The surface that this minibinder covered on its target, dihydroneopterin aldolase from Haloferax, was one face of a helix and the strands beside it. The helix offered aromatic and aliphatic side chains interspersed with glycines, while one strand offered backbone groups for hydrogen bonding.

Target sequence: MVTDPQTACFEAGIKFGTLYHQFAGTPVSPESARSLERAMEESIENQPYCESVSVDILGDALEAELADSTADYTELTGRFMEVEMRIGYEGVTVKTRMEMEDGYPLMKLVSVE

Starting binder, 76 residues: SKRIRLEDFERILRRFAKIEGLSEEEYEEFAYTYANIVGFFDEEFKKLFIKALKKRFKKFANSEEGKEFIKKIEES

In silico complex, binder last:
Amino acid sequence: MVTDPQTACFEAGIKFGTLYHQFAGTPVSPESARSLERAMEESIENQPYCESVSVDILGDALEAELADSTADYTELTGRFMEVEMRIGYEGVTVKTRMEMEDGYPLMKLVSVE
Amino acid sequence: SKRIRLEDFERILRRFAKIEGLSEEEYEEFAYTYANIVGFFDEEFKKLFIKALKKRFKKFANSEEGKEFIKKIEES
Repeated sequence: MVTDPQTACFEAGIKFGTLYHQFAGTPVSPESARSLERAMEESIENQPYCESVSVDILGDALEAELADSTADYTELTGRFMEVEMRIGYEGVTVKTRMEMEDGYPLMKLVSVE
Repeated sequence: SKRIRLEDFERILRRFAKIEGLSEEEYEEFAYTYANIVGFFDEEFKKLFIKALKKRFKKFANSEEGKEFIKKIEES
């Protein structure tokens, strides 16, 4: 049986892939993080099925990375951010979250309703 | 932690696009997902993603390339 939950999860994975492709590698600093979060959220919320996107760029992780660098910025990657996404697809709402676990950014299913 | 390299997927994804008749935009969307984030999925999410892939893209999932692709996701 193909159910809307599995298809909705597939769409959520696709939308995360789009978000990551668009923004990974973007220069970011602790000072620019807040505005970049808003740009990521607003850009992806315009996509089909995306009901909401919440991005938290981890300032402490950025500061730690920059402590051993001569640069005052680094490139945004999964280890510097937490992303929560709510996707509505054909009557199913999927919430997913990417966050660091044991030193690795891990994308999880939070809920399917 | 095992990321799936884009070049390993590029061969497979081009075949996927041909088998399923994907548009250029559809191909790019799936390529970005597989290259960038599928390696971040936890085990539960991988299982659901694979189920959906097998149901929506049966031709690809049953091909040699599709079986290889699914195995790589399971191993990531």

All the structures and effects described here were computed rather than measured. Each variant was made from the best design so far, called the reference, and compared with it. Substitutions always refer to the binder.

## Variant 1: I37V

On the matter of I37V, predicted binding suffered. Ile37, in the binder's second helix, had rested against the target's Phe16, Gly17 and Tyr20. Valine keeps the branched shape but is one carbon smaller, which may have loosened the packing in this background. The variant could not be placed reliably on the target, and the starting design remained the reference.

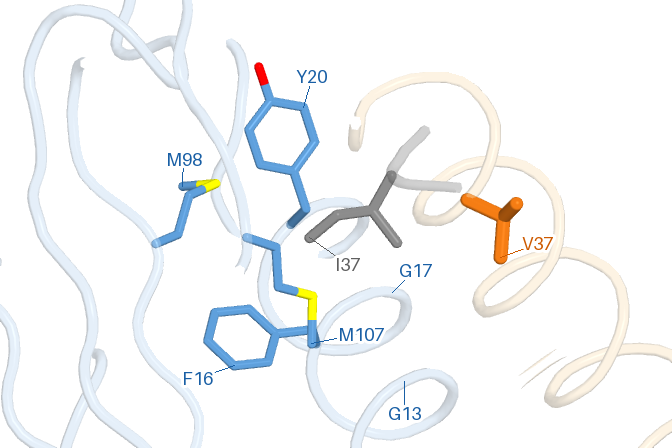
I37V laid onto the earlier pose, with the old side chain gray, the new one orange, and target Phe16, Gly17, Tyr20 and their neighbours blue. Here and below, any dashes link polar atoms that lie close in one sampled model; the description keeps to bonds found in a majority of the models.

## Variant 2: Y32R+F41L

Variant Y32R+F41L showed a predicted loss in affinity. The binder's Tyr32, in helix 2, had touched target His21, and its loop residue Phe41 had touched target Met107. Both aromatic rings were removed, and no dependable arrangement emerged for their replacements. Either substitution could have been responsible.

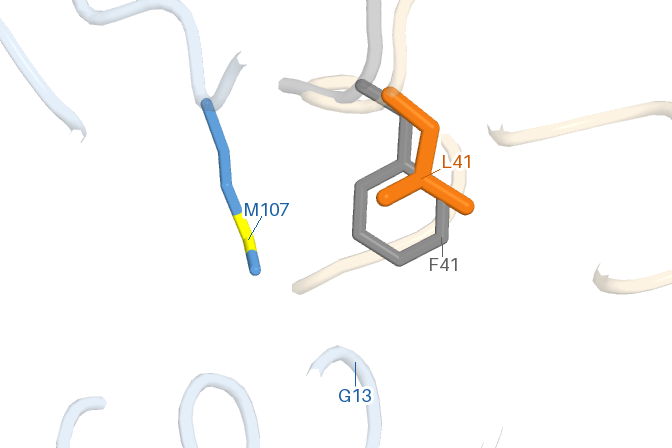
F41L beside target Gly13 and Met107.

## Variant 3: F40E+D42K

The F40E+D42K variant was predicted to associate less readily than the reference. Binder Phe40 had packed against target Tyr20, Met98, Tyr104 and Pro105, and binder Asp42 against target Leu106 and Lys108. Both had formed backbone hydrogen bonds with target Met107. Burying a carboxylate among nonpolar groups is usually costly, but with the new placement uncertain, the charge reversal at position 42 may also have mattered.

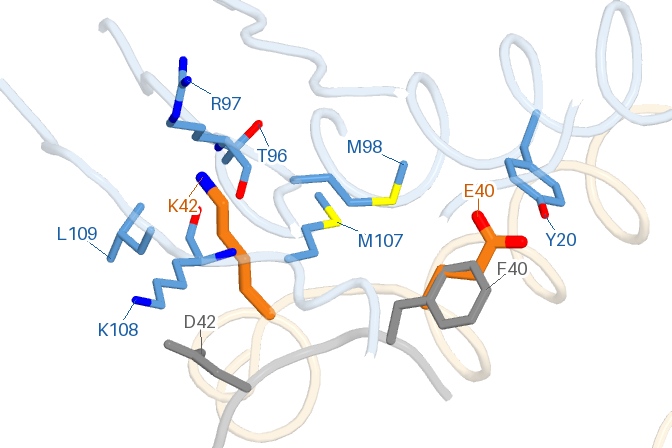
F40E+D42K laid onto the earlier pose, near target Tyr20, Met98, Met107 and Lys108.

## Variant 4: Y32T+I37S

With Y32T+I37S, modelled binding suffered. Both substitutions shortened side chains of helix 2, one facing target His21 and the other facing target Phe16, Gly17 and Tyr20. Serine also brought a hydroxyl to a largely nonpolar patch. Lost packing was a plausible cause, although the new contacts could not be established.

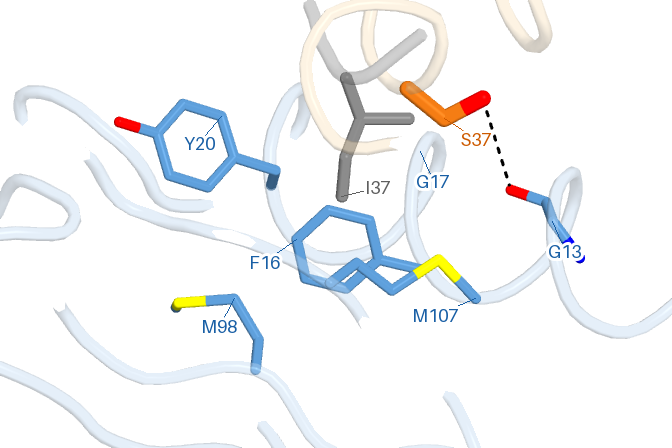
I37S with target Gly13, Phe16, Gly17 and Tyr20.

## Variant 5: F45V

Assessed against the target, F45V gave a loss in computed affinity. Phe45, in the binder's third helix, had bridged Cys9 on the target's helix and Thr96 and Met107 on its strands. Valine was probably too short to span that gap, and the binder found no well-defined position.

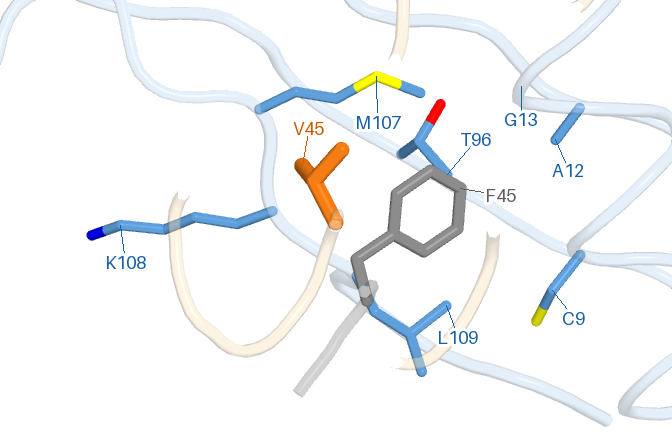
F45V laid onto the earlier pose, near target Cys9, Thr96 and Met107.

## Variant 6: F30M+F45A

The F30M+F45A variant was expected to bind less readily than the reference. Phe30, in binder helix 2, had lain against target Phe10 and Ile14. Methionine kept that position nonpolar, whereas alanine at 45 removed the ring that had reached target Cys9, Thr96 and Met107. The complex was too uncertain to interpret, and the two effects could not be separated.

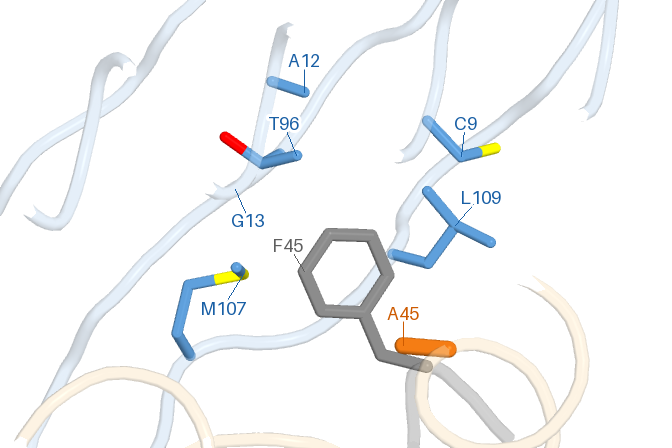
F45A with target Cys9, Ala12, Thr96 and Met107.

## Variant 7: I37L+D42N

As for I37L+D42N, predicted binding weakened. Leucine moved the branch point of the side chain facing target Phe16, Gly17 and Tyr20, while asparagine removed a negative charge beside target Lys108. Shape or charge could have mattered, but there was no trustworthy pose to distinguish them. The starting design was still the reference.

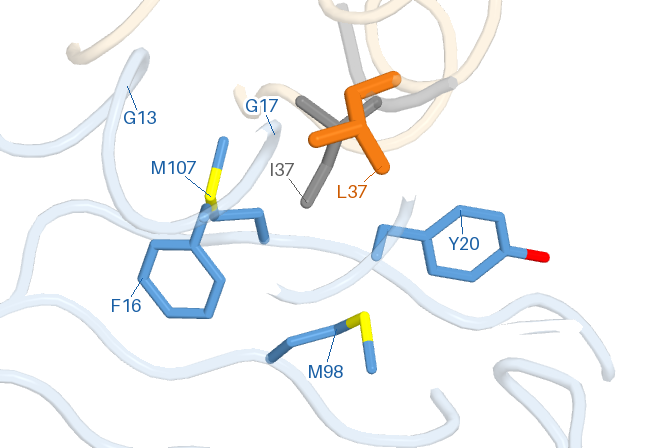
I37L with target Phe16, Gly17, Tyr20 and Met107.

## Variant 8: K51S+A52G

Variant K51S+A52G brought a large gain in predicted affinity. In binder helix 3, Ser51 kept the contact that lysine had made with target Gln6. Ala52 had pressed on target Gln6 and Phe10, whereas Gly52 only grazed these and Thr7. Meanwhile, binder Phe49 gained contacts with target Gly13 and Ile14.

The smaller residues may have let the helix settle so that Phe49 fitted more fully, outweighing glycine's usual cost to helix stability. Neither substitution was tested alone, and both were carried forward in the new reference.

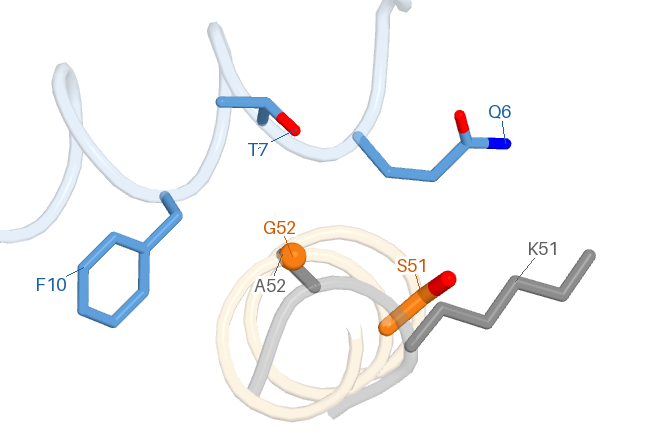
K51S+A52G opposite target Gln6, Thr7 and Phe10.

## Variant 9: E44L+L53Y

The E44L+L53Y variant was predicted to associate far less readily than the reference. In binder helix 3, Glu44 had made no consistent target contact, while Leu53 had leaned on target Phe10. Tyrosine might have crowded that ring, or leucine at 44 might have exposed an unfavorable nonpolar surface. Without a reliable placement, the cause stayed unresolved.

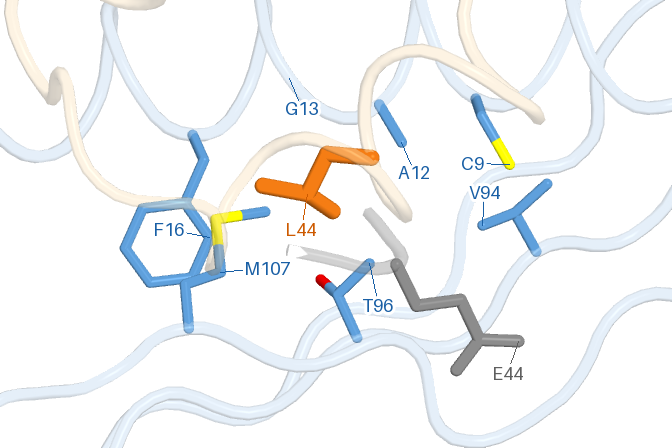
E44L laid onto the earlier pose, with target Cys9, Ala12, Val94 and Thr96.

## Variant 10: F49L

In the case of F49L, computed binding suffered greatly. Binder Phe49 had covered target Phe10, Gly13 and Ile14, but leucine reached only Phe10. Binder Asn36 also lost target Tyr20, and binder Phe40 lost target Met98, although binder Tyr34 gained target Phe10. A glycine leaves room on a helix for a broad ring, and leucine apparently could not fill that space.

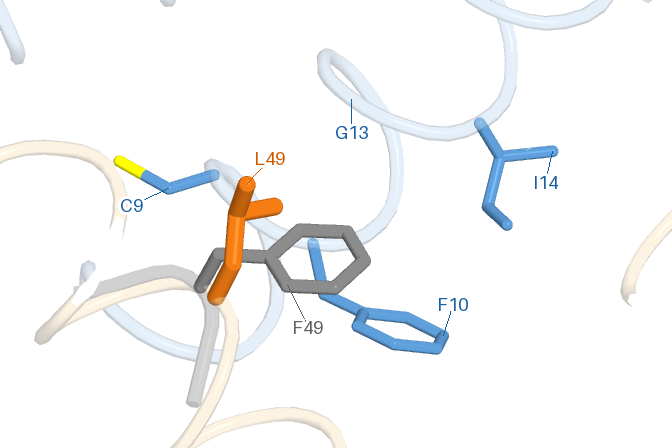
F49L against target Cys9, Phe10, Gly13 and Ile14.

## Variant 11: S51R

Variant S51R showed essentially no change in predicted affinity. Arginine touched target Gln6 as serine had, and binder Lys55 gained a contact with target Thr7. Tolerance of a long, charged side chain here hinted that the earlier gain owed more to Gly52, without proving it. Serine was retained.

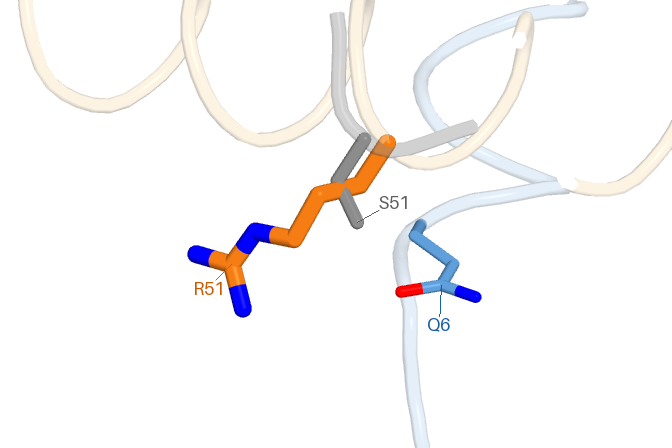
S51R beside target Gln6.

## Variant 12: I37V

Made now on the K51S+A52G background, the I37V variant was predicted to associate more readily than the reference. Valine kept isoleucine's contacts with target Phe16, Gly17 and Tyr20. Binder Phe40 gained target Phe16, while the backbone of binder Gly39 lost its hydrogen bond to target Tyr104.

The same substitution had been unfavorable in the starting design, so smaller was not simply better here. Perhaps valine allowed a closer fit only once helix 3 was better seated. Val37 joined the reference.

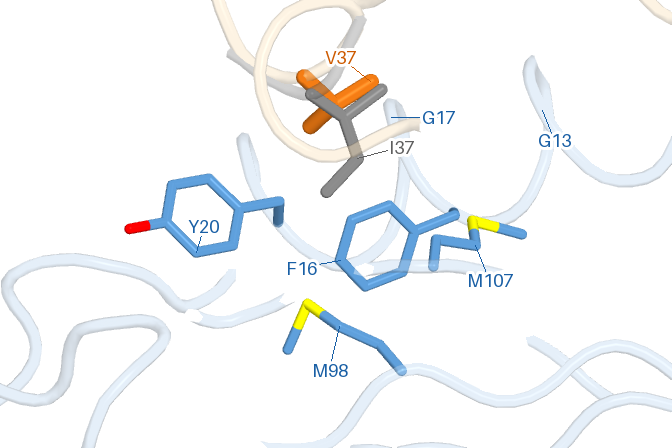
I37V with target Gly13, Phe16, Gly17 and Tyr20.

## Variant 13: F40M

On the matter of F40M, predicted binding improved. At the end of binder helix 2, methionine kept the contacts with target Phe16, Tyr20 and Pro105 and the backbone hydrogen bond with Met107, but gave up target Met98. Since it gained no new partner, the benefit may have come from a flexible chain fitting the site more comfortably than a rigid ring. Met40 was carried forward.

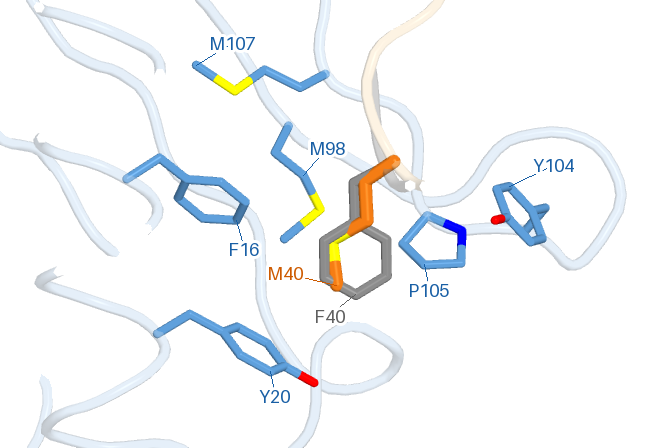
F40M among target Phe16, Tyr20, Met98, Pro105 and Met107.

## Variant 14: F45Y

Variant F45Y produced a large loss in modelled affinity. In the reference, binder Phe45 was surrounded by target Cys9, Ala12, Gly13, Thr96, Met107, Lys108 and Leu109. The variant adopted a different pose, with Tyr45 against target Tyr104 and hydrogen bonded to the backbone of Pro105. The original pocket probably lacked either room or a polar partner for the added hydroxyl.

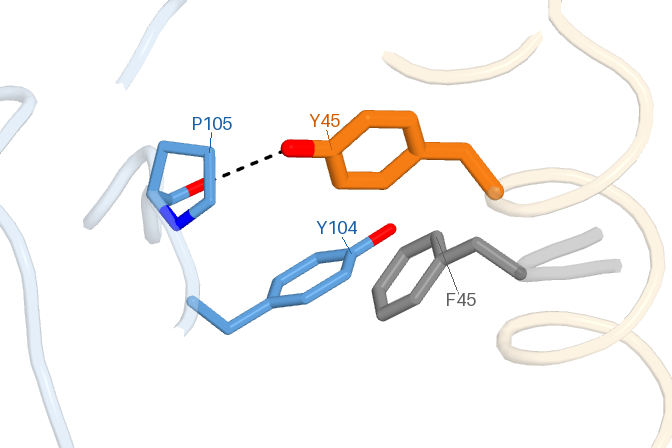
F45Y with target Tyr104 and Pro105, the old binder laid onto the new pose.

## Variant 15: Y32F

The Y32F variant was expected to bind about as readily as the reference. Phenylalanine lay against target His21 just as tyrosine had, suggesting that the ring supplied the contact and the hydroxyl contributed little. The binder kept Tyr32.

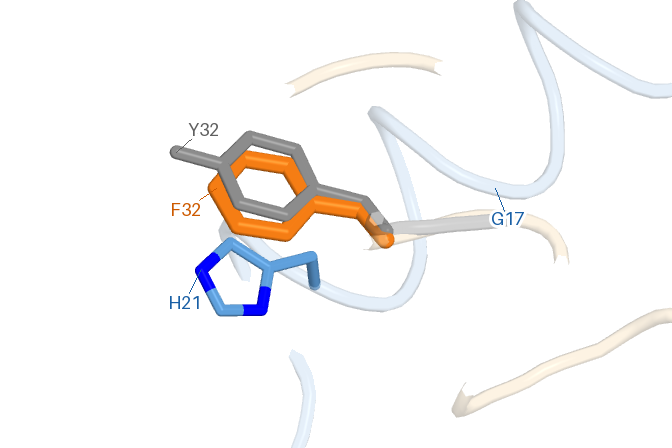
Y32F near target Gly17 and His21.

## Variant 16: F41M

With F41M, predicted binding suffered. In the binder's loop, Phe41 had touched target Gly13 and Met107, and methionine kept only the latter. Binder Met40 also lost target Phe16, although binder Glu29 gained a hydrogen bond to target Thr18. The ring seemed to help link the target's helix and strand, and it was retained.

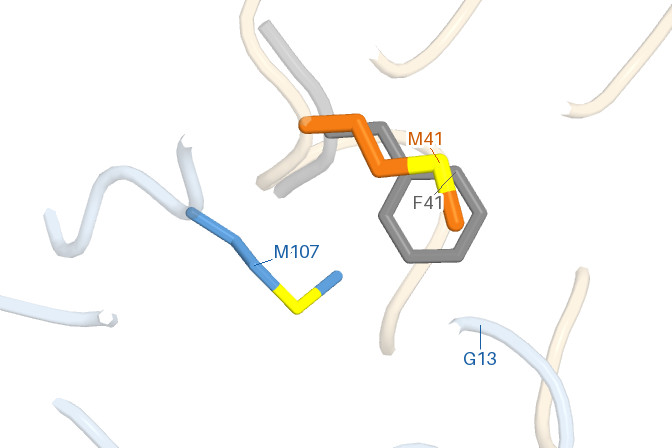
F41M beside target Gly13 and Met107.

## Variant 17: F30W

Variant F30W showed a loss in computed affinity. Tryptophan in binder helix 2 met the same target residues as phenylalanine, Phe10 and Ile14, so the contacts did not explain the result. The larger ring may simply have fitted less well.

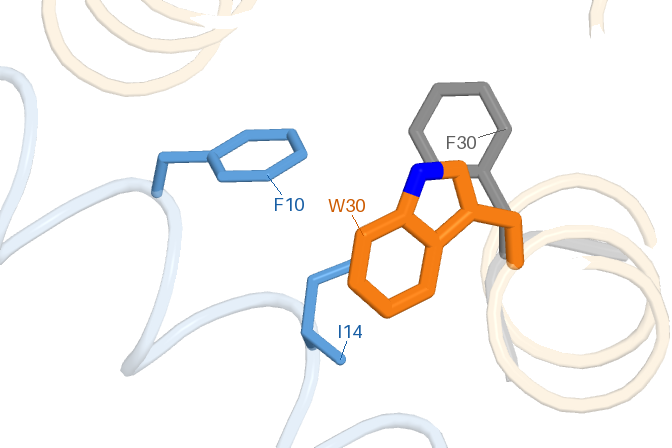
F30W against target Phe10 and Ile14.

## The resulting design and the target's preferences

The best design carried I37V+F40M+K51S+A52G. It was predicted to bind far better than the starting design, and its interface was modelled with confidence.

Final sequence: SKRIRLEDFERILRRFAKIEGLSEEEYEEFAYTYANVVGMFDEEFKKLFISGLKKRFKKFANSEEGKEFIKKIEES

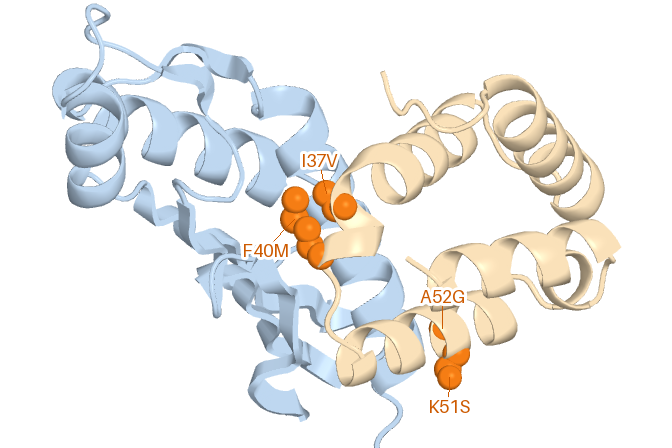
The whole final complex, with the target pale blue, the binder pale orange and the side chains changed by I37V+F40M+K51S+A52G as orange spheres.

The predictions favored a nonpolar interface built around the binder's Phe41, Phe45 and Phe49, all gathered near target Gly13, with binder Phe30 covering target Phe10 and Ile14. Along the target's strand, they favored a flexible nonpolar methionine at binder position 40, whose backbone, like that of binder Asp42, hydrogen bonded to target Met107. They also favored Ser51 with Gly52 in helix 3 and, only with that pair present, valine at 37. Position 51 tolerated arginine, and position 32 accepted tyrosine or phenylalanine.

The changes to avoid, by the same predictions, were replacing the rings at binder positions 41, 45 or 49 with aliphatic side chains, adding a hydroxyl at 45, and enlarging the ring at 30. Polar or charged residues at 37 and 40 also looked unfavorable, though they were tried only alongside other substitutions.